The binder covers a surface built from the target's C-terminal strand, the helices just before it, and neighbouring loops, a patch that mixes charged side chains with nonpolar and aromatic ones. The target is an IstB-like ATP-binding protein domain-containing protein from Erysipelotrichales, possibly just one domain of it, and the binder is a 75-residue minibinder.

Target sequence: MEANEMKALSICERYAATFDSNDKYGLLLHCAADSTAECVSTITKVVSHLGSSIVQADSLTICKNLQMPSGKSSREYKRLLSCDLLIIERLDALLDSSSDVYMVEHIYAVIDGRYKSGKPMVVTIDHDPMSLRDALQEQQQRILDRILERCYPIA

Starting binder: MSREEARRILEALESGESVVLEVMGRRYVLRASEEAVRALREALEDPRARIYNPPGVINVWVGSRVLNIELERLN

Co-folded model of the target and the binder:
Amino acid sequence: MEANEMKALSICERYAATFDSNDKYGLLLHCAADSTAECVSTITKVVSHLGSSIVQADSLTICKNLQMPSGKSSREYKRLLSCDLLIIERLDALLDSSSDVYMVEHIYAVIDGRYKSGKPMVVTIDHDPMSLRDALQEQQQRILDRILERCYPIA
Amino acid sequence: MSREEARRILEALESGESVVLEVMGRRYVLRASEEAVRALREALEDPRARIYNPPGVINVWVGSRVLNIELERLN
């Protein structure tokens, strides 16, 4: 593996080993697919072993689960907002398809809630974050900015 | 982080001063270093550069490249 990929895994190992949901920044992973999967697996394994609750899901799955109307939607919001660590995979897949305001509205509320509470998020994207940002409309740019304001970027 | 705030931080660092930043109720110190000064200058010279301050780090994005400036936690 390349030196950058070894560095990313090392950062993720340190992050997970020192995890504290009340005092931890998030991560933004935009590594090669194999490296990203390895980093997420390491974080999940170590953080869970320390006793923290984790919710891990693909961004499109989160939006599907939060679609109106239902009491299920309310329970899912609570779960996503209250877990110790939220892992959102492939956020850019949602944002790339996000001309549909109703699809992004719900995940935006989750991200905003964690942004305001300071509870950590680990987010994965396949694209370079600044190139992604430049292609987004203002609402989606604000979503990405909130992530960038809480998450340490790892390439 | 606003460009105005970044300017004030850069000026302090160029004077040899440390800067205290607060993020989410936590205090961090940024000490003067050549790396920090260079990163902030580059950000302020490029109007497309973006500056973010997650807890414990300042990230300066210039195009697809990020320059990370690590902070020291005070409390």

Every structure and every change in binding described here is computed rather than measured. Each step mutates the binder and compares the result with the parent sequence, the best design up to that point.

The first step is P55→R, at a loop proline that rests against target Y25 and R150. With this mutation installed, the binder is predicted to be far inferior, and it has no reliable docked position. Arginine probably suffers from bringing a positive charge up to target R150 while giving up the ring that stiffens the loop.

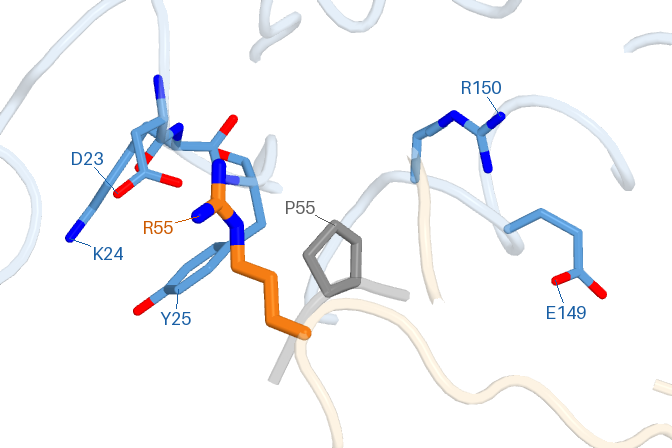
P55→R overlaid on the parent pose near target Y25 and R150, with the old side chain gray, the new one orange and target residues blue. The close-ups each come from a single predicted structure, whose polar contacts are dashed; a bond that most other predictions lack is treated as absent in the text.

Next is R73→Y, near the binder's C-terminus, where the arginine forms a salt bridge with target D23. In the presence of tyrosine, predicted binding appears sharply diminished, and the placement of the binder becomes uncertain. Tyrosine can donate a hydrogen bond, but it lacks the charge that the aspartate seems to need.

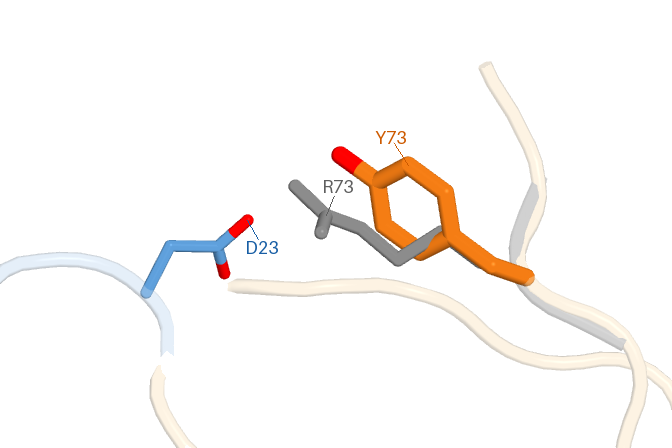
R73→Y overlaid on the parent pose beside target D23.

W61→Y changes a strand residue that lies on the nonpolar patch of target P129, M130, L148 and P153. As far as predicted binding goes, the mutation is beneficial, and it joins the parent sequence. Tyrosine keeps the patch covered except for P129, while binder P54 picks up target E149 and binder N59 hydrogen bonds to the backbone of target C151. The smaller ring may let the binder settle closer to the target's strand.

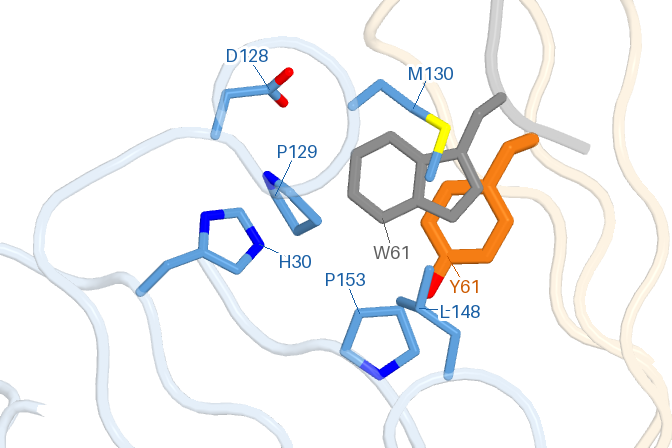
W61→Y among target P129, M130, L148 and P153.

R73→V returns to the arginine paired with target D23. With valine installed, the binder is expected to be much inferior. Valine makes no lasting contact with the target. The bond from binder N59 to target C151 also goes, as does a salt bridge that binder R50 makes with target D145 in the parent. Both uncharged replacements fare badly, which suggests that this ion pair helps position the whole binder.

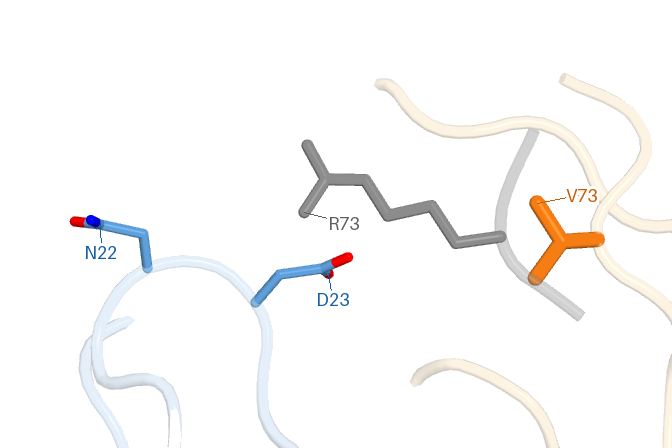
R73→V with target N22 and D23.

P54→H replaces the loop's other proline, which sits against target E149 and R150. In the presence of histidine, modelled binding appears greatly weakened, with no dependable bound arrangement. Consecutive prolines restrict a backbone tightly, so the mutation plausibly loosens the loop while forcing a larger ring into a close fit.

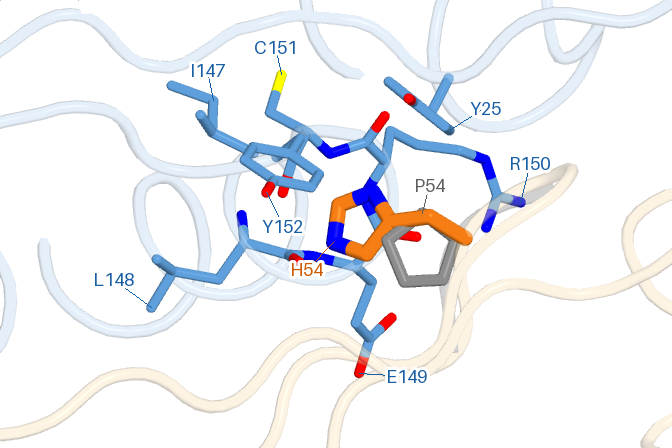
P54→H overlaid on the parent pose near target E149 and R150.

R26→Q alters a strand arginine that, in this parent, hydrogen bonds to the backbone of target N22. For predicted binding, the mutation is detrimental. Glutamine loses that bond and only grazes target D23, perhaps because it is too short to make a useful polar contact with this loop.

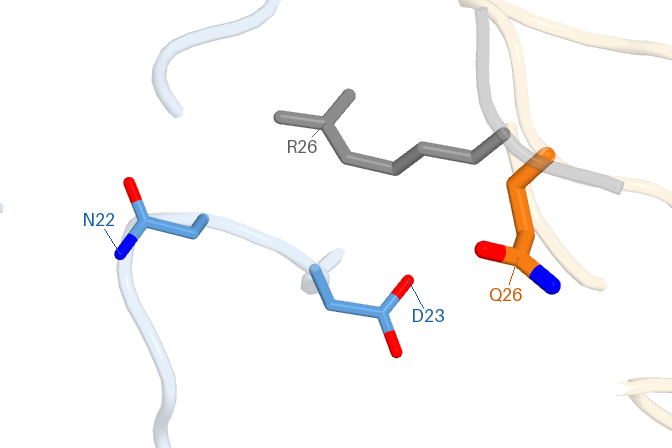
R26→Q with target N22 and D23.

V57→M lengthens a strand residue in contact with target Y152. With methionine installed, the binder is predicted to be superior, and the mutation is carried forward. Methionine stays on Y152, and binder M1 gains a backbone hydrogen bond to target E149, although the bond from binder N59 to target C151 drops out. A longer, flexible nonpolar chain probably fits the aromatic ring better than valine does.

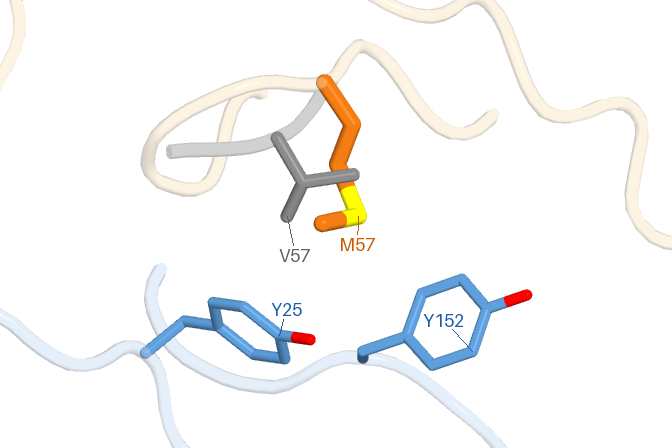
V57→M with target Y25 and Y152.

Y61→R takes up the tyrosine introduced earlier, which in the current model touches target P129, M130, L148 and P153. In the presence of arginine, predicted binding appears severely diminished, and the binder finds no convincing seat. Both tryptophan and tyrosine are accommodated here, so the likely trouble is exchanging an aromatic face for a charge on a greasy patch.

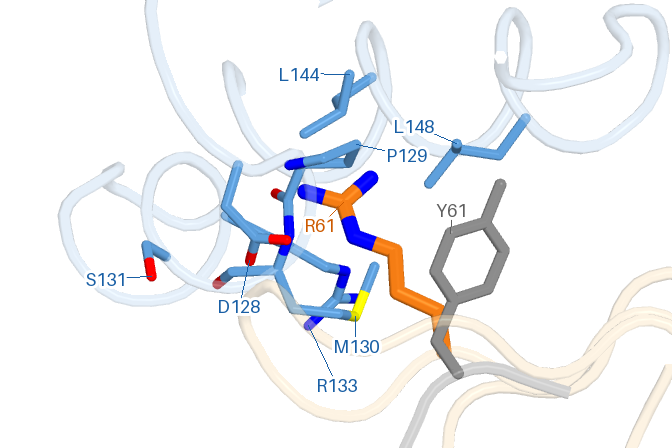
Y61→R overlaid on the parent pose near target P129, M130 and L148.

I51→Y changes a strand residue that only brushes target E149. As far as modelled binding goes, it is highly detrimental, leaving the docking unresolved. So slight a contact does not explain the loss. The larger ring may disturb the binder's own packing, and with it the flanking interface residues R50 and Y52.

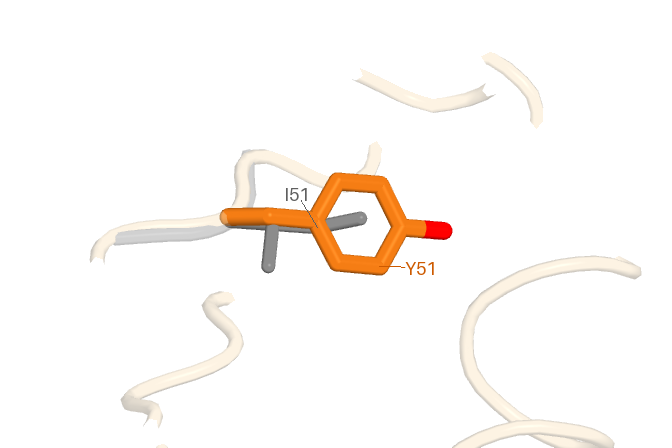
I51→Y, with no target residue near enough to be drawn.

M24→Q swaps a loop methionine that leans on target G118 and R150. With glutamine installed, the binder is expected to be far inferior, and no trustworthy complex emerges. The side chains are similar in length, which points to polarity as the problem. Methionine can lie against a glycine and the hydrocarbon stem of an arginine, whereas an amide there would need hydrogen-bonding partners.

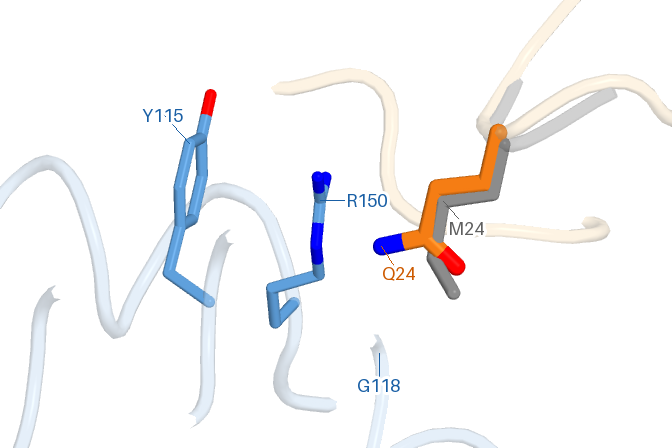
M24→Q overlaid on the parent pose near target Y115, G118 and R150.

N59→Y enlarges a strand asparagine that, in this parent, lightly touches target C151 and P153. In the presence of tyrosine, computed binding appears much reduced, and the binder's position is poorly defined. There may be little room against the target's strand, and the ring cannot copy the amide's backbone hydrogen bond seen in an earlier model.

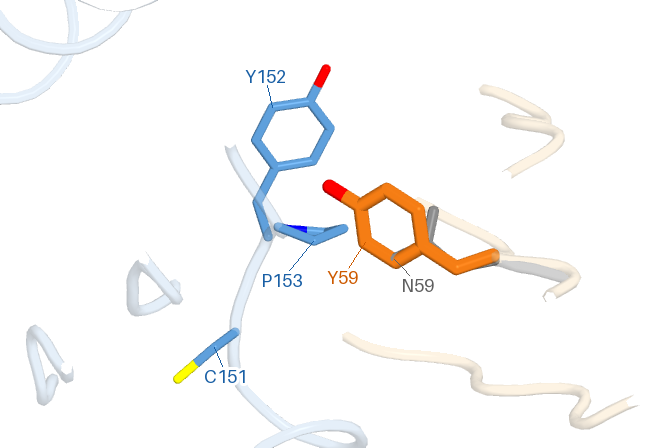
N59→Y overlaid on the parent pose beside target C151, Y152 and P153.

N59→W puts tryptophan at the same lightly touching position. For predicted binding it is strongly detrimental, again without a settled complex. Both aromatics giving this result supports the idea of a tight space: light contact need not mean there is room to fill.

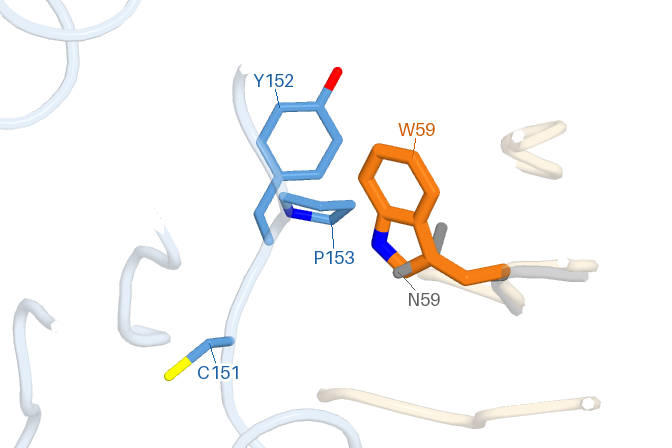
N59→W overlaid on the parent pose beside target C151, Y152 and P153.

M1→R changes the binder's first residue, which has a backbone hydrogen bond to target E149. With arginine installed, the binder is predicted to be much inferior and cannot be placed with any assurance. The contacts do not account for this, since a backbone bond should be available to either residue.

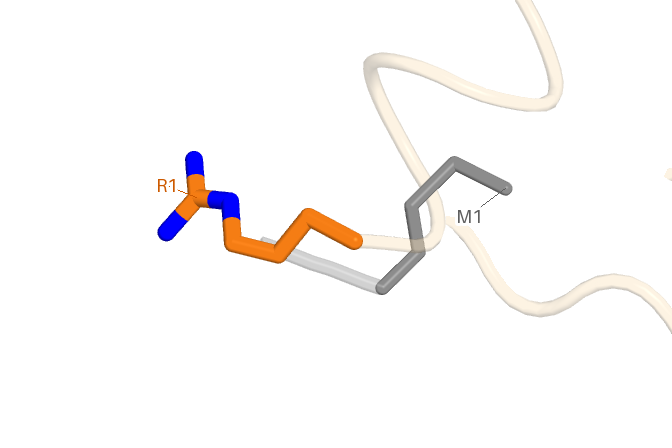
M1→R, with no target residue near enough to be drawn.

R26→Q now comes up in the parent carrying M57, where the arginine bonds to the backbone of target N22 and both lies against and forms a salt bridge with target D23. In the presence of glutamine, predicted binding appears greatly diminished, this time with no credible docking. The arginine has more contact to lose in this background, which may explain the heavier penalty.

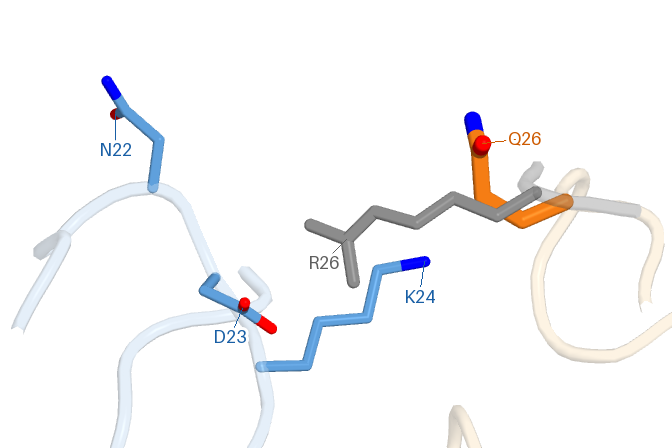
R26→Q with target N22, D23 and K24.

N68→V changes a strand asparagine that just skims target Y152. As far as predicted binding goes, it is highly beneficial, and it enters the parent sequence. Valine sits against both Y152 and P153 of the target, and the hydrogen bond from binder N59 to the backbone of target C151 returns. Valine favors strand geometry and offers a nonpolar surface to those rings, so it probably both steadies the binder and extends the hydrophobic contact.

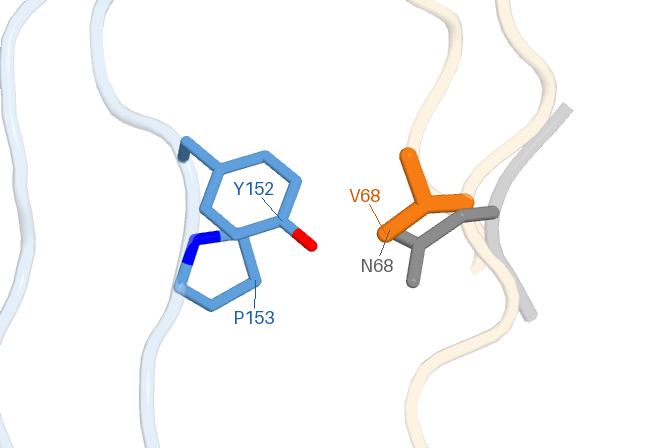
N68→V with target Y152 and P153.

Y52→D replaces a strand tyrosine that hydrogen bonds to target D145 and lies across D145, L148 and E149. With aspartate installed, the binder is expected to be far inferior, with no well-defined bound state. The mutation removes the ring and its hydroxyl and sets a negative charge near two acidic target residues, so lost packing and repulsion probably both contribute.

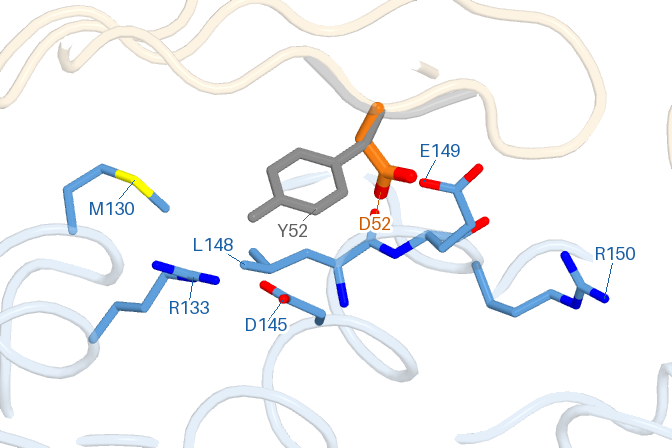
Y52→D overlaid on the parent pose near target D145, L148 and E149.

R50→W changes a strand arginine that contacts target M130 and R133 and forms a salt bridge with target D145, despite lying close to the like charge of R133. In the presence of tryptophan, modelled binding appears sharply diminished, and the docking becomes unreliable. Any relief from repulsion seems to be outweighed by the lost salt bridge, the added bulk, or both.

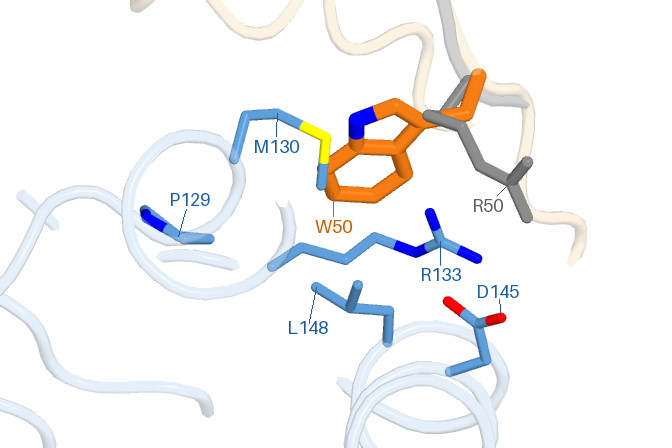
R50→W overlaid on the parent pose near target M130, R133 and D145.

R26→L replaces the arginine that now engages target D23 through packing, a salt bridge and a hydrogen bond to its backbone. For predicted binding, the mutation is roughly neutral, and the parent sequence keeps arginine. Leucine retains only the packing against D23, so the charge looks dispensable in this parent. Leucine may reproduce arginine's nonpolar stem better than glutamine does, though glutamine was tried only in earlier backgrounds.

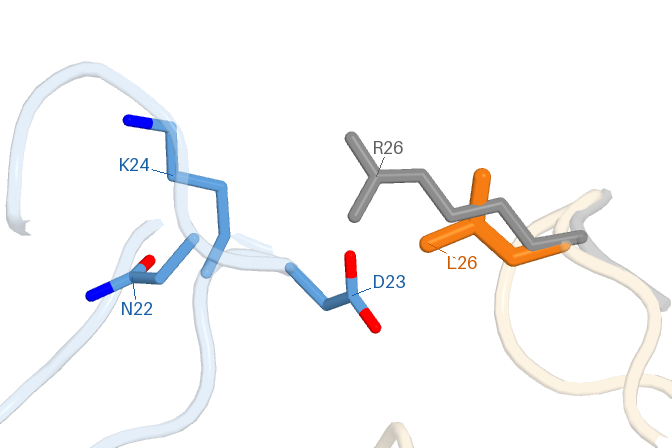
R26→L with target N22, D23 and K24.

The best design overall carries W61→Y + V57→M + N68→V. It is predicted to bind far better than the starting binder, and its interface is modelled with confidence.

Final binder: MSREEARRILEALESGESVVLEVMGRRYVLRASEEAVRALREALEDPRARIYNPPGMINVYVGSRVLVIELERLN

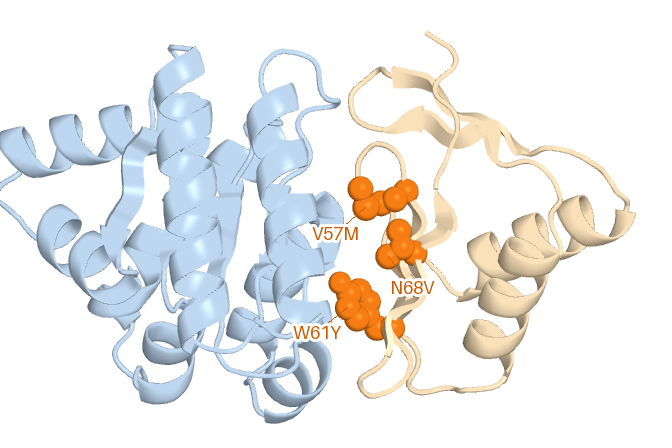
The final complex, with the target pale blue, the binder pale orange and the side chains that differ from the start as orange spheres.

What the predictions favor against this target is nonpolar coverage of its C-terminal strand and the adjoining patch. That means methionine at binder position 57 against target Y25 and Y152, valine at 68 against target Y152 and P153, and an aromatic at 61, preferably tyrosine, over target P129, M130, L148 and P153. Amid these, binder position 59 is best left as a compact asparagine that can reach the backbone of target C151.

Around that core, the predictions favor keeping binder R50 and Y52 as partners for target D145, the binder's P54 and P55 and its nonpolar M24 around target R150, and binder R73 for its salt bridge to target D23. Binder position 26 accepts arginine or leucine, while M1 and I51 are best retained for reasons the contacts leave unclear. The changes to avoid are arginine at 55 or 61, aspartate at 52, glutamine at 24 or 26, bulky rings at 50, 51, 54 or 59, and loss of the positive charge at 73.